Mutations in an antibody Fv modelled against an alphaproteobacterial metal-binding protein

Target, a metal-binding protein from Alphaproteobacteria: MTSPLDAKDSAAPIPEGPTVYVCVTCRKPDDAADAPRAGLLLAEATAEAARGTRVTVRQVECLANCRRSLSAAMRKKDSWTYVFGDLSTPDDAAALIDGAMLLAEAEDGLLPWRGRPDALKGGLVARVPPLVLGPIPEDFE

Starting Fv: VH: QVQLVESGGGVVQPGRSLRLSCAASGFTISNYYMHWVRQTPDRGLEWVAIIYPRGDIKFYADSVKGRFTISRDNYKNTLYLQMNSLRAEDTAVYFCARGGTAYSESPLMFYWGQGTLVTVSS VL: DIQMTQSPSTLSASVGDRVTITCRASQSVSEWLAWYQQKPGKAPKLLIYKASTLHTGVPSRFSGSGSGTEFTLTISGLQPDDFVTYYCLQYNDDFTFGQGTKVEIK

Backbone model:
């Protein structure tokens, strides 16, 4: 079995998270075509907000949600992955970091309601289960 | 099909204790946010406590913090409210209520029991 | 602590009327507001959540609007069963009910 991760000179551990991915190609719907990309500005603000925290911020070229303004995702090993849209720069940078810390502290791998920043309540696009998903309750609402 | 039945209400003196029960049927109680809410004619509805699904995470209204404890018994499918150091202002009808699951985006109360009366008086 | 102020406290109306009940929050609760109906001697029943979303089985004559600090419940074409008490609830982080609005027959 040959792993594509056979990199003798770059064997860094895969990060467990929490990691926030910010789409840098997104624009706000009304932005001029030659304006700085709002997604890149959000990514820079988010990285600044992450200083002094355990949150890693990564830039990504697209999360396939640019029609809903700015997008980001947050991940932690063995937790649900959360995808957000309708974000604003720079106002939501702190919200993304606060949300990532909440996810990292959650024992059930789910982003809790109490204490969740508002941008991460109304702006939620999707949740993606961890690779190992427990049983789904039969009396699910 | 979803049913919540409160019991254990009654008349007690100030300073005493009482435990309320809420028997759940039609669903598995540990999979849901569960609440206690109380009501008086003059103060209306007042939220009292919440217990999160699957774990021990609990929150209380300031008016009852340190005196009341929410808990559940998964084998009996029953929610409890242990009320210690009762005061006259704790007199109310107490409802249990079911919120969403751990996978729901909010703990909002969708289903309610019919309530049990607690009277705290000398 | 978020305070919820409901107005009016009592409202007199006739069958068929359109009425509006207002709920004001002391600070923003975004869209996380619900409306409950309560008949005498019964538990509250959810009507509307997320400010404007009608709960399953609730008649379309009920509608909600608002965000932030000011919210309304509108009942278009009051029916005999609607002459009961209504409560708003904010659920942004914790839970605060308004004091209630009793709708009485004129």
């Amino acid at each position: 079995m040959t792993s594509p991760l056979d990199a003798k000179d770059s064997a860094a551990p895969i990060p467990e998270g929490p990691t926030v991915y910010v789409c840098v190609t997104c624009r706000k719907p009304d932005d001029a075509a030659d304006a700085p990309r709002a997604g890149l500005l959000l990514a820079e603000a988010t990285a600044e907000a992450a200083r002094g925290t355990r949150v890693t911020v990564r830039q990504v070229e697209c999360l396939a949600n640019c029609r809903r303004s700015l997008s980001a995702a947050m991940r932690k090993k063995d937790s649900w992955t959360y995808v957000f849209g309708d974000l604003s720069t720079p106002d939501d940078a702190a919200a993304l970091i606060d949300g990532a810390m909440l996810l990292a502290e959650a024992e059930d791998g789910l982003l809790p309601w109490r204490g969740r920043p508002d941008a991460l309540k109304g702006g939620l696009v999707a949740r993606v289960p961890p690779l190992v998903l427990g049983p789904i309750p039969e009396d699910f609402e | 099909q979803v049913q919540l039945v409160e019991s254990g209400g009654g008349v007690v003196q100030p300073g005493r204790s009482l435990r309320l029960s809420c028997a759940a049927s039609g669903f598995t109680i540990s999979n849901y946010y569960m609440h206690w809410v109380r009501q008086t004619p003059d103060r209306g509805l007042e939220w009292v406590a919440i217990i999160y699904p699957r774990g021990d995470i609990k929150f209380y209204a300031d008016s009852v913090k340190g005196r009341f404890t929410i808990s559940r018994d998964n084998y009996k499918n029953t929610l409890y409210l242990q009320m210690n150091s009762l005061r006259a202002e704790d007199t109310a009808v107490y409802f249990c209520a079911r919120g969403g699951t751990a996978y729901s985006e909010s703990p909002l109360m969708f289903y309610w029991g019919q309530g049990t009366l607690v009277t705290v008086s000398s | 602590d978020i305070q919820m102020t409901q107005s009016p406290s009592t409202l007199s109306a006739s069958v068929g009327d359109r009425v509006t009940i207002t709920c004001r929050a002391s600070q923003s609760v975004s869209e996380w507001l619900a409306w409950y109906q309560q008949k005498p001697g019964k538990a509250p029943k959810l009507l509307i959540y997320k400010a404007s979303t009608l709960h399953t089985g609730v008649p379309s004559r009920f509608s909600g609007s608002g965000s932030g600090t000011e919210f309304t419940l509108t009942i278009s074409g009051l029916q005999p069963d609607d002459f009961v008490t209504y409560y708003c609830l904010q659920y942004n982080d914790d839970f605060t009910f308004g004091q209630g609005t009793k709708v009485e027959i004129k």

Numbering is sequential along each chain, and antibody residues are marked VH or VL. The target site consisted mostly of loops. It included nonpolar side chains (W80, L110, P112, W113, L124, L133, P137), basic ones (R114, R116, K121, R127) and acidic ones (E107, D108, D118, E138, D139, E141). In the starting complex, CDR-H3, CDR-L1 and CDR-L3 gathered around target W113, CDR-H2 met target R114, and CDR-H1 lay against target D139. Nothing was measured in the laboratory; every structure and outcome was computed. Each mutant was built on the running best, initially the starting Fv, and compared with it.

1. The predicted effect of VH P107Y + VL Y91F on binding was essentially null. In CDR-H3, VH Y107 kept the proline's contact with target W113, reached R114 and hydrogen-bonded to the backbone of both. In CDR-L3, VL F91 retained the backbone hydrogen bond to target W113 but no longer rested against it. Elsewhere, VH E105 met target W113, and VL N92 replaced VL S30 and VL W32 in bonding to target D118. Gains and losses may have cancelled, and neither mutation was kept.

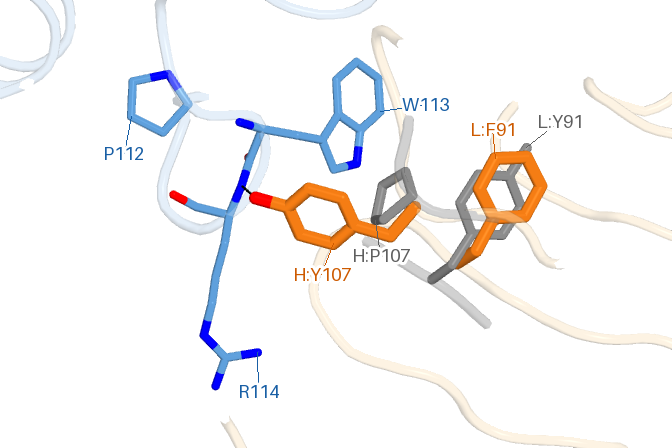
VH P107Y + VL Y91F near target P112, W113 and R114, with old side chains in gray, new ones in orange and target residues in blue. In every panel, a dashed line is a polar contact in that particular model; the text goes by what most predictions agree on, which may be fewer bonds.

2. When binding was modelled for VH T28K + VH E105I + VL W32N, the result was a large loss relative to the running best. Previously, VH T28 had made a backbone hydrogen bond to target D139, and VH E105 had formed salt bridges with target R116 and R127. VL W32 had covered target W113, K121 and G122 while bonding to D118. The mutant could not be placed reliably on the target, so its contacts were unknown. Removing both a paired charge and a broad aromatic surface was a plausible cause, and the set was discarded.

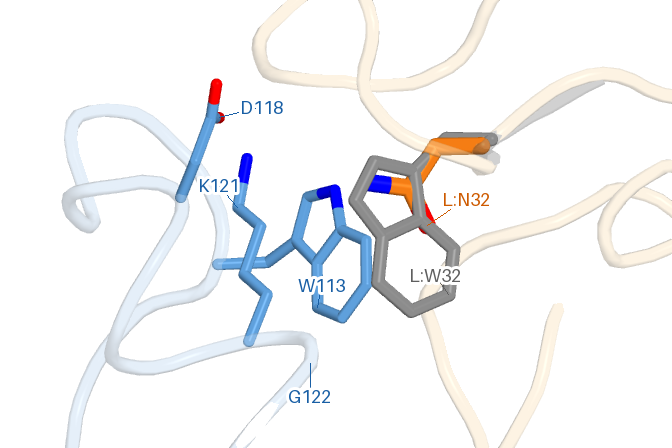
VL W32N with target W113, D118, K121 and G122.

3. With VL S30Y installed, the Fv was predicted to be an equivalent binder. The CDR-L1 serine had hydrogen-bonded to target D118, whereas the tyrosine simply lay against it. VL E31 came close to the like charge of target D118, and VH Y32 lost its bond to the backbone of target D139. These hydrogen bonds seemed dispensable or were offset by the new ring contact. The running best was unchanged.

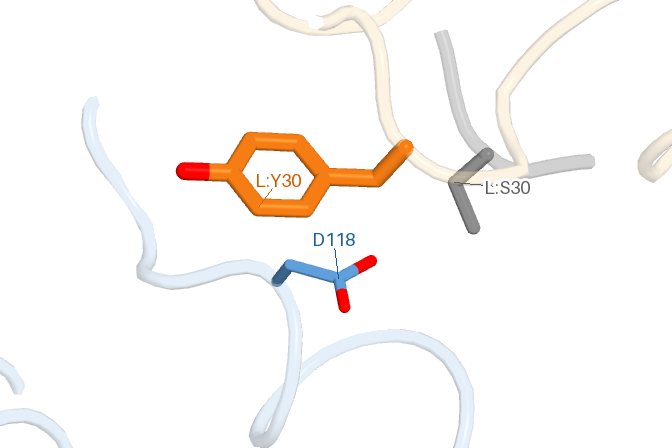
VL S30Y beside target D118.

4. VH Y32K + VL D94L gave a binder expected to be on par with the running best. In CDR-H1, VH K32 gave up the tyrosine's contacts with target D139 and found no stable partner. In CDR-L3, VL L94 settled against target R114, which the aspartate had only grazed. VL D93 gained a salt bridge to target R114 but lost its bond to the G115 backbone, and VL N92 lost its backbone bond to target W113. The exchange apparently balanced out and was not retained.

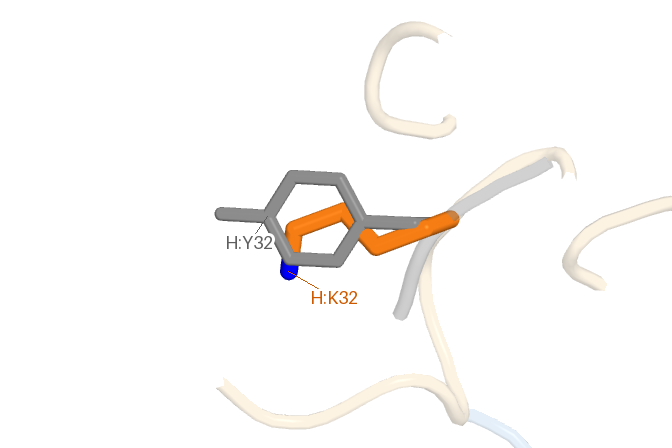
VH Y32K, with the old binder superimposed on the new pose and no target residue near enough to be drawn.

5. In the modelling, VH I57R + VH G100R + VH A102P appeared to boost binding. The longer VH R57 reached from CDR-H2 to target P112, where isoleucine had made no lasting contact. Neither VH R100 nor VH P102 in CDR-H3 engaged the target consistently, although the former alanine had brushed target L110. VH E105 gained contact with target W113, and VL N92 lost a hydrogen bond to target K121. Added reach or a proline-stiffened loop might have helped, but the contributions were not separated. This mutant became the running best.

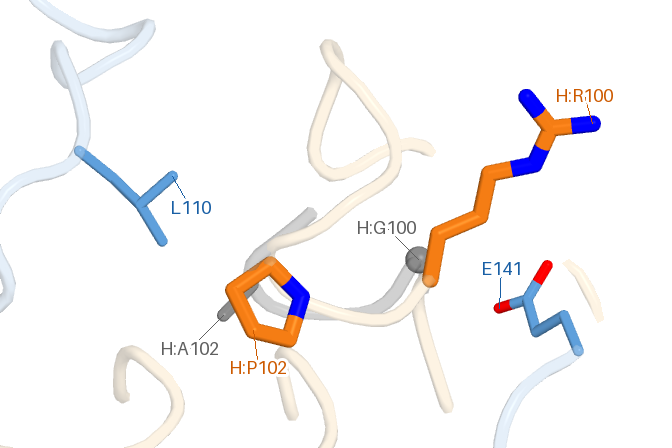
VH G100R + VH A102P with target L110 and E141.

6. VH S106T, compared with the running best, was predicted to enhance affinity. Both serine and threonine at this CDR-H3 position rested against target W113. The pose shifted, so that VH R54 bonded to the backbone of target G134 and VH Y103 met target L133, while VH E105 left target W113. Threonine's extra methyl group may have improved the local fit or restricted the loop's conformation. The mutation was carried forward.

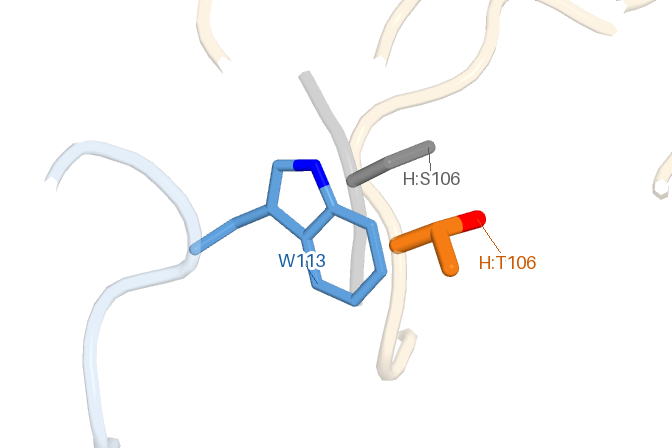
VH S106T beside target W113.

7. The computed effect of VH R57I + VH E105Q on binding was unfavorable. VH R57 had by now paired with target D108 as well as touching P112, whereas the restored isoleucine scarcely reached D108. VH Q105 lay against target W113 and L124 but, being neutral, lost the salt bridges to R116 and R127. The Fv moved, and the recent contacts with target G134 and L133 disappeared. Lost charge pairing at either position could have been responsible, and both mutations were dropped.

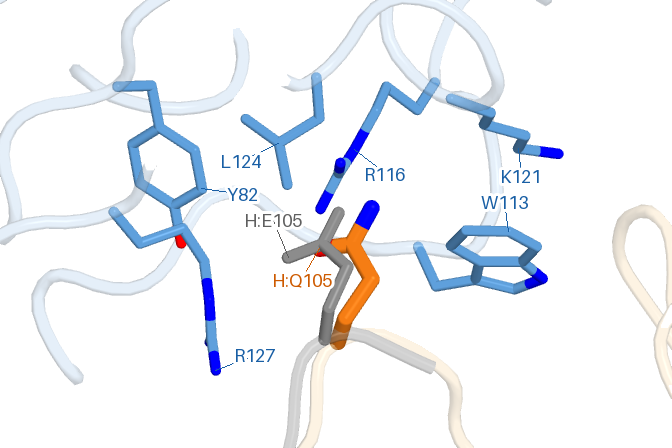
VH E105Q among target Y82, W113, R116, K121, L124 and R127.

8. Modelled binding of VL Y91A + VL D93Y showed a loss relative to the running best. VL A91 kept the backbone bond to target W113 despite losing its ring. VL Y93 contacted target R114 and G115 and hydrogen-bonded to R114, but lacked the aspartate's salt bridge to K121 and bond to the G115 backbone. VL N92 regained a bond to target K121, while VH Y52 lost one to the target R114 backbone. Either the missing ring or the missing charge may have mattered, and the pair was not kept.

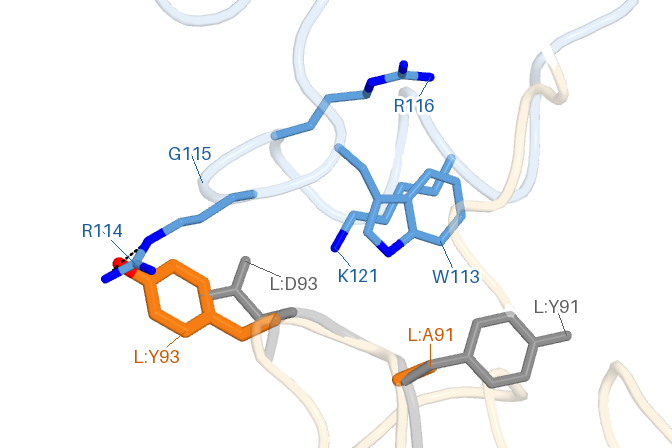
VL Y91A + VL D93Y with target W113, R114, G115, R116 and K121.

9. With VL Y91Q installed, the Fv was predicted to be an inferior binder. The backbone bond to target W113 survived, but the pose changed. VH N31, VH Y32 and VH R98 gained contacts along target P137 to D139, while VH Y52 and VH P53 lost theirs with target L110, P112 and R114. Since phenylalanine had been tolerated in mutant 1, the aromatic ring probably helped to support the surrounding loops. The tyrosine was retained.

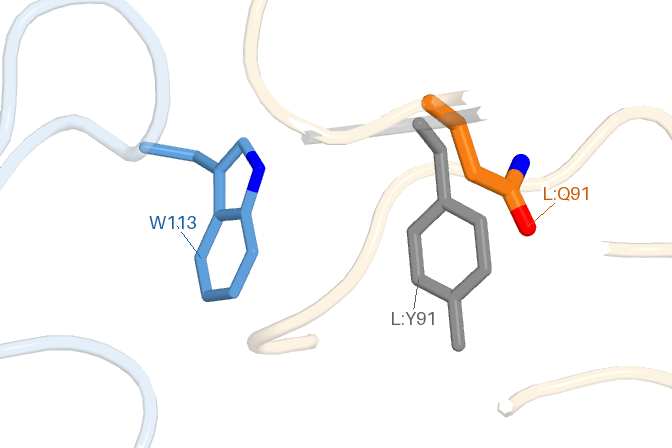
VL Y91Q beside target W113.

10. VH E105Y + VL N92L gave a binder expected to be poorer than the running best. VH Y105 only skimmed target W113 and R127, forfeiting the glutamate's salt bridges and its contact with target L124. VL L92 preserved the backbone bonds to target W113 and K121. VL S30 and VL W32 regained bonds to target D118, and VL Y91 again lay against target W113, but VH Y103 left target L133. Loss of the acid seemed the likelier cause, although it was not isolated. Neither mutation was adopted.

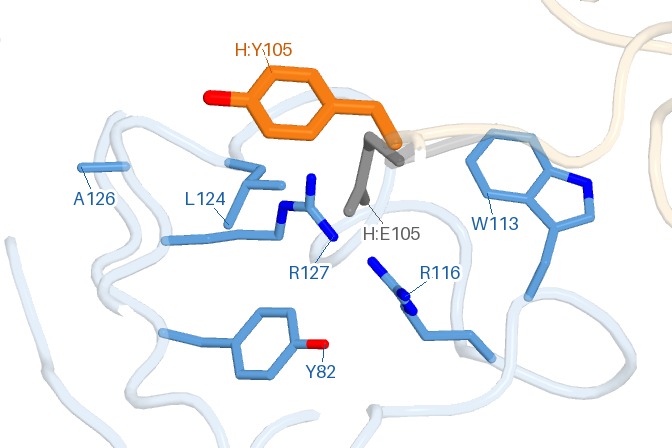
VH E105Y among target Y82, W113, R116, L124, A126 and R127.

11. In the modelling, VH D56N appeared to be neutral for binding. Neither aspartate nor asparagine at this CDR-H2 position made a persistent target contact, and no contacts changed elsewhere. A charge without a partner on the target presumably contributed little. The running best stood.

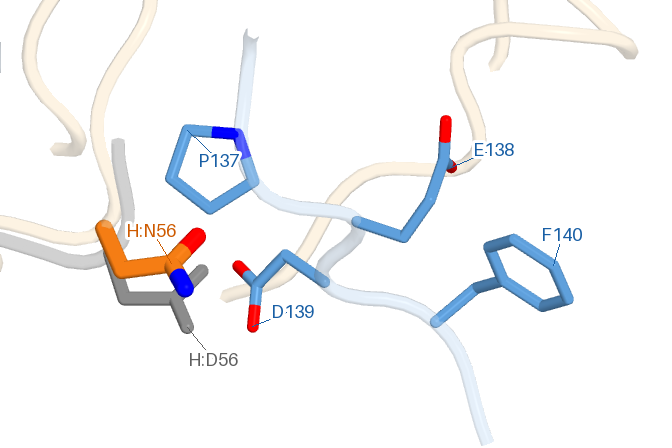
VH D56N with target P137, E138, D139 and F140.

12. VL Y91L, compared with the running best, was predicted to reduce affinity sharply. Once more the backbone bond to target W113 persisted while the Fv shifted. VH V2, VH N31 and VH Y32 gained contacts with target E141, P137 and E138, respectively, whereas VH P53, VH R54 and VH Y103 parted from target L110, G134 and L133. Hydrophobicity alone thus seemed insufficient, perhaps because a branched side chain could not give the support of a flat ring. The mutation was discarded.

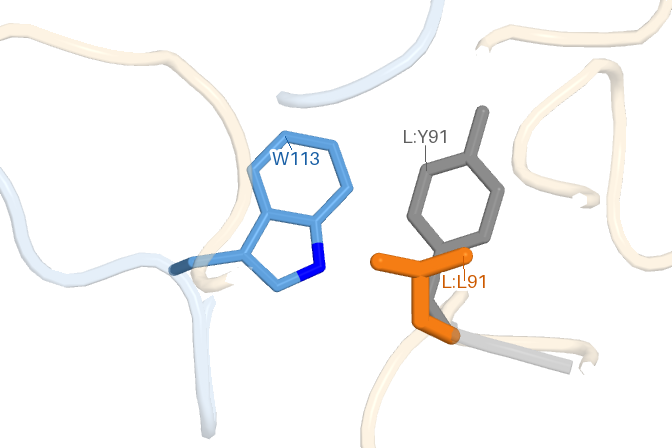
VL Y91L beside target W113.

13. The predicted effect of VH F59P + VH Y103G on binding was unfavorable. VH P59 still touched target R114, as the phenylalanine had. VH G103 kept the backbone bond to target R127 but lost the ring's contacts with W80, L110 and L133. In the altered pose, VH P53 left target L110, VH R54 released target G134, and VH E105 fitted less closely against target R127. Uncovering the nonpolar patch was a likely cost, although proline or glycine could also have disturbed the backbone. The pair was not carried forward.

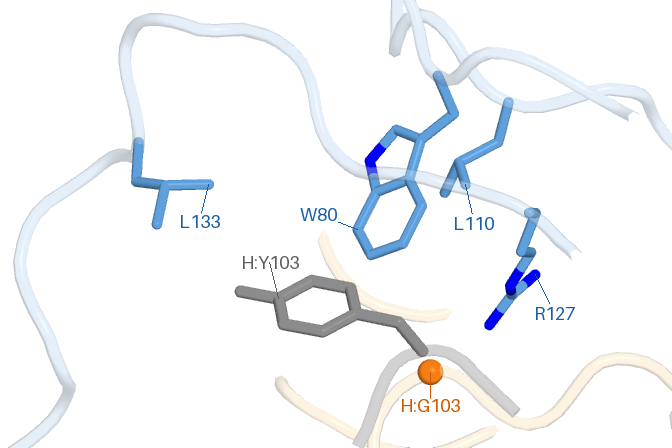
VH Y103G with target W80, L110, R127 and L133.

14. When binding was modelled for VH G55Y + VH F110Y, the result was a gain over the running best. In CDR-H2, VH Y55 lay across target E107 and D108, where glycine had made no stable contact. VH position 110 in CDR-H3 had no steady partner before or after. As the pose adjusted, VH R54 exchanged its bond to the target G134 backbone for a salt bridge with D108, and VH P53 left target L110. Better coverage of the acidic loop plausibly explained the gain, though an indirect effect of VH F110Y remained possible. Both mutations joined the running best.

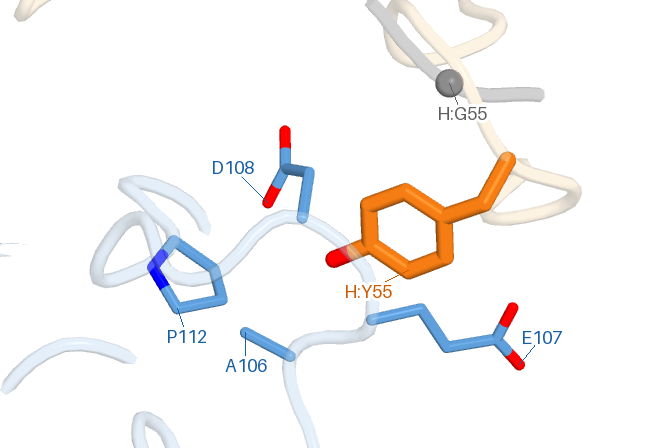
VH G55Y with target A106, E107, D108 and P112.

15. With VH N31S + VH R54P installed, the Fv was predicted to be an inferior binder. VH S31 touched target P137, which the asparagine no longer held. VH P54 stayed against target D108 but could not form the arginine's salt bridge. The pose moved, bringing VH Y103 to target I136 while separating VH Y52 from target P112 and R114, and VH R57 from target P112. Proline may have reshaped CDR-H2 as well as removing a charge. Both mutations were dropped.

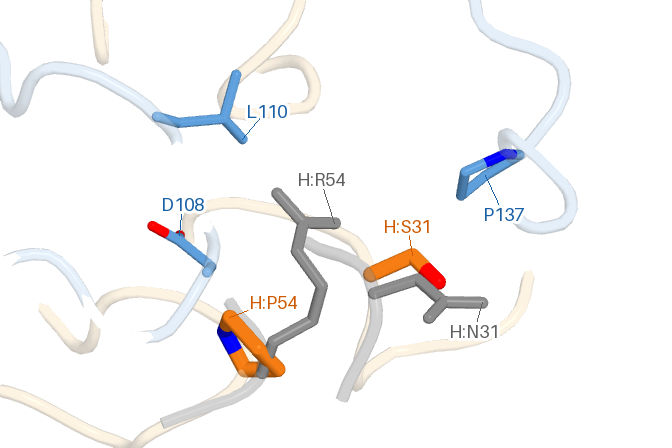
VH N31S + VH R54P with target D108, L110 and P137.

16. VH F27R + VH Y32F gave a binder expected to be poorer than the running best. These CDR-H1 positions had retained little contact with the target. VH R27 now formed a salt bridge with target E138 and touched F140, and VH F32 lay against target D139. VH R100 paired with target D139, and VH T101 and VH P102 met target P137 and L110. However, VH R54 lost its hold on target D108. That loss may have outweighed the additions, but the contacts did not clearly explain the result. The running best was kept.

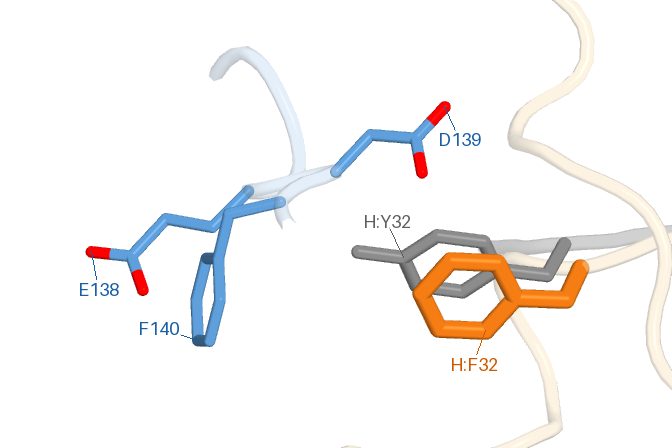
VH Y32F with target E138, D139 and F140.

The best design overall was mutant 14, which carried VH G55Y + VH I57R + VH G100R + VH A102P + VH S106T + VH F110Y and an unchanged VL. It was predicted to bind far better than the starting Fv, with moderate confidence in the modelled interface.

Final Fv: VH: QVQLVESGGGVVQPGRSLRLSCAASGFTISNYYMHWVRQTPDRGLEWVAIIYPRYDRKFYADSVKGRFTISRDNYKNTLYLQMNSLRAEDTAVYFCARGRTPYSETPLMYYWGQGTLVTVSS VL: DIQMTQSPSTLSASVGDRVTITCRASQSVSEWLAWYQQKPGKAPKLLIYKASTLHTGVPSRFSGSGSGTEFTLTISGLQPDDFVTYYCLQYNDDFTFGQGTKVEIK

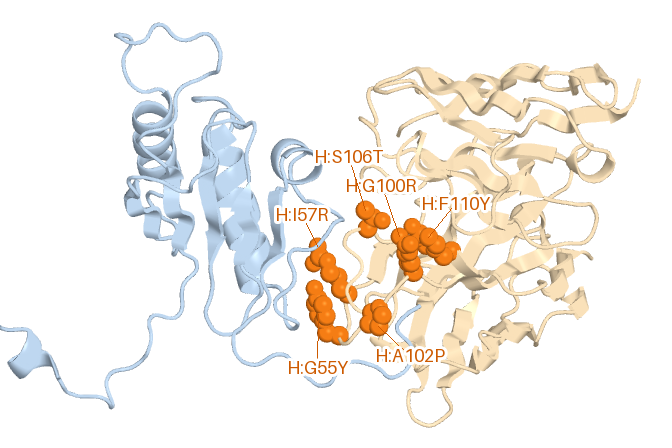
The whole final complex, with the target in pale blue, the binder in pale orange and side chains that differ from the start as orange spheres.

The predictions favored a binder that enclosed target W113, using threonine at VH 106, proline at VH 107, tryptophan at VL 32 and backbone bonds from VL 91 and VL 92. VL 91 also appeared to need an aromatic side chain. Around this core, the preferred residues were glutamate at VH 105 for target R116 and R127, aspartate at VL 93 for target K121, and tyrosine at VH 103 for target W80 and L133. In CDR-H2, arginines at VH 54 and VH 57 and tyrosines at VH 52 and VH 55 suited the target loop from E107 to R114. Of these preferences, only those at VH 106 and VL 91 rested on single mutations; the others were inferred from combined mutations or contacts.

The predictions disfavored sets that neutralized the paired charges, removed the rings at VL 32, VL 91 or VH 103, or placed proline at VH 54 or VH 59. Extra contacts with the target's acidic tail brought no predicted benefit when CDR-H2 lost part of its hold at the same time.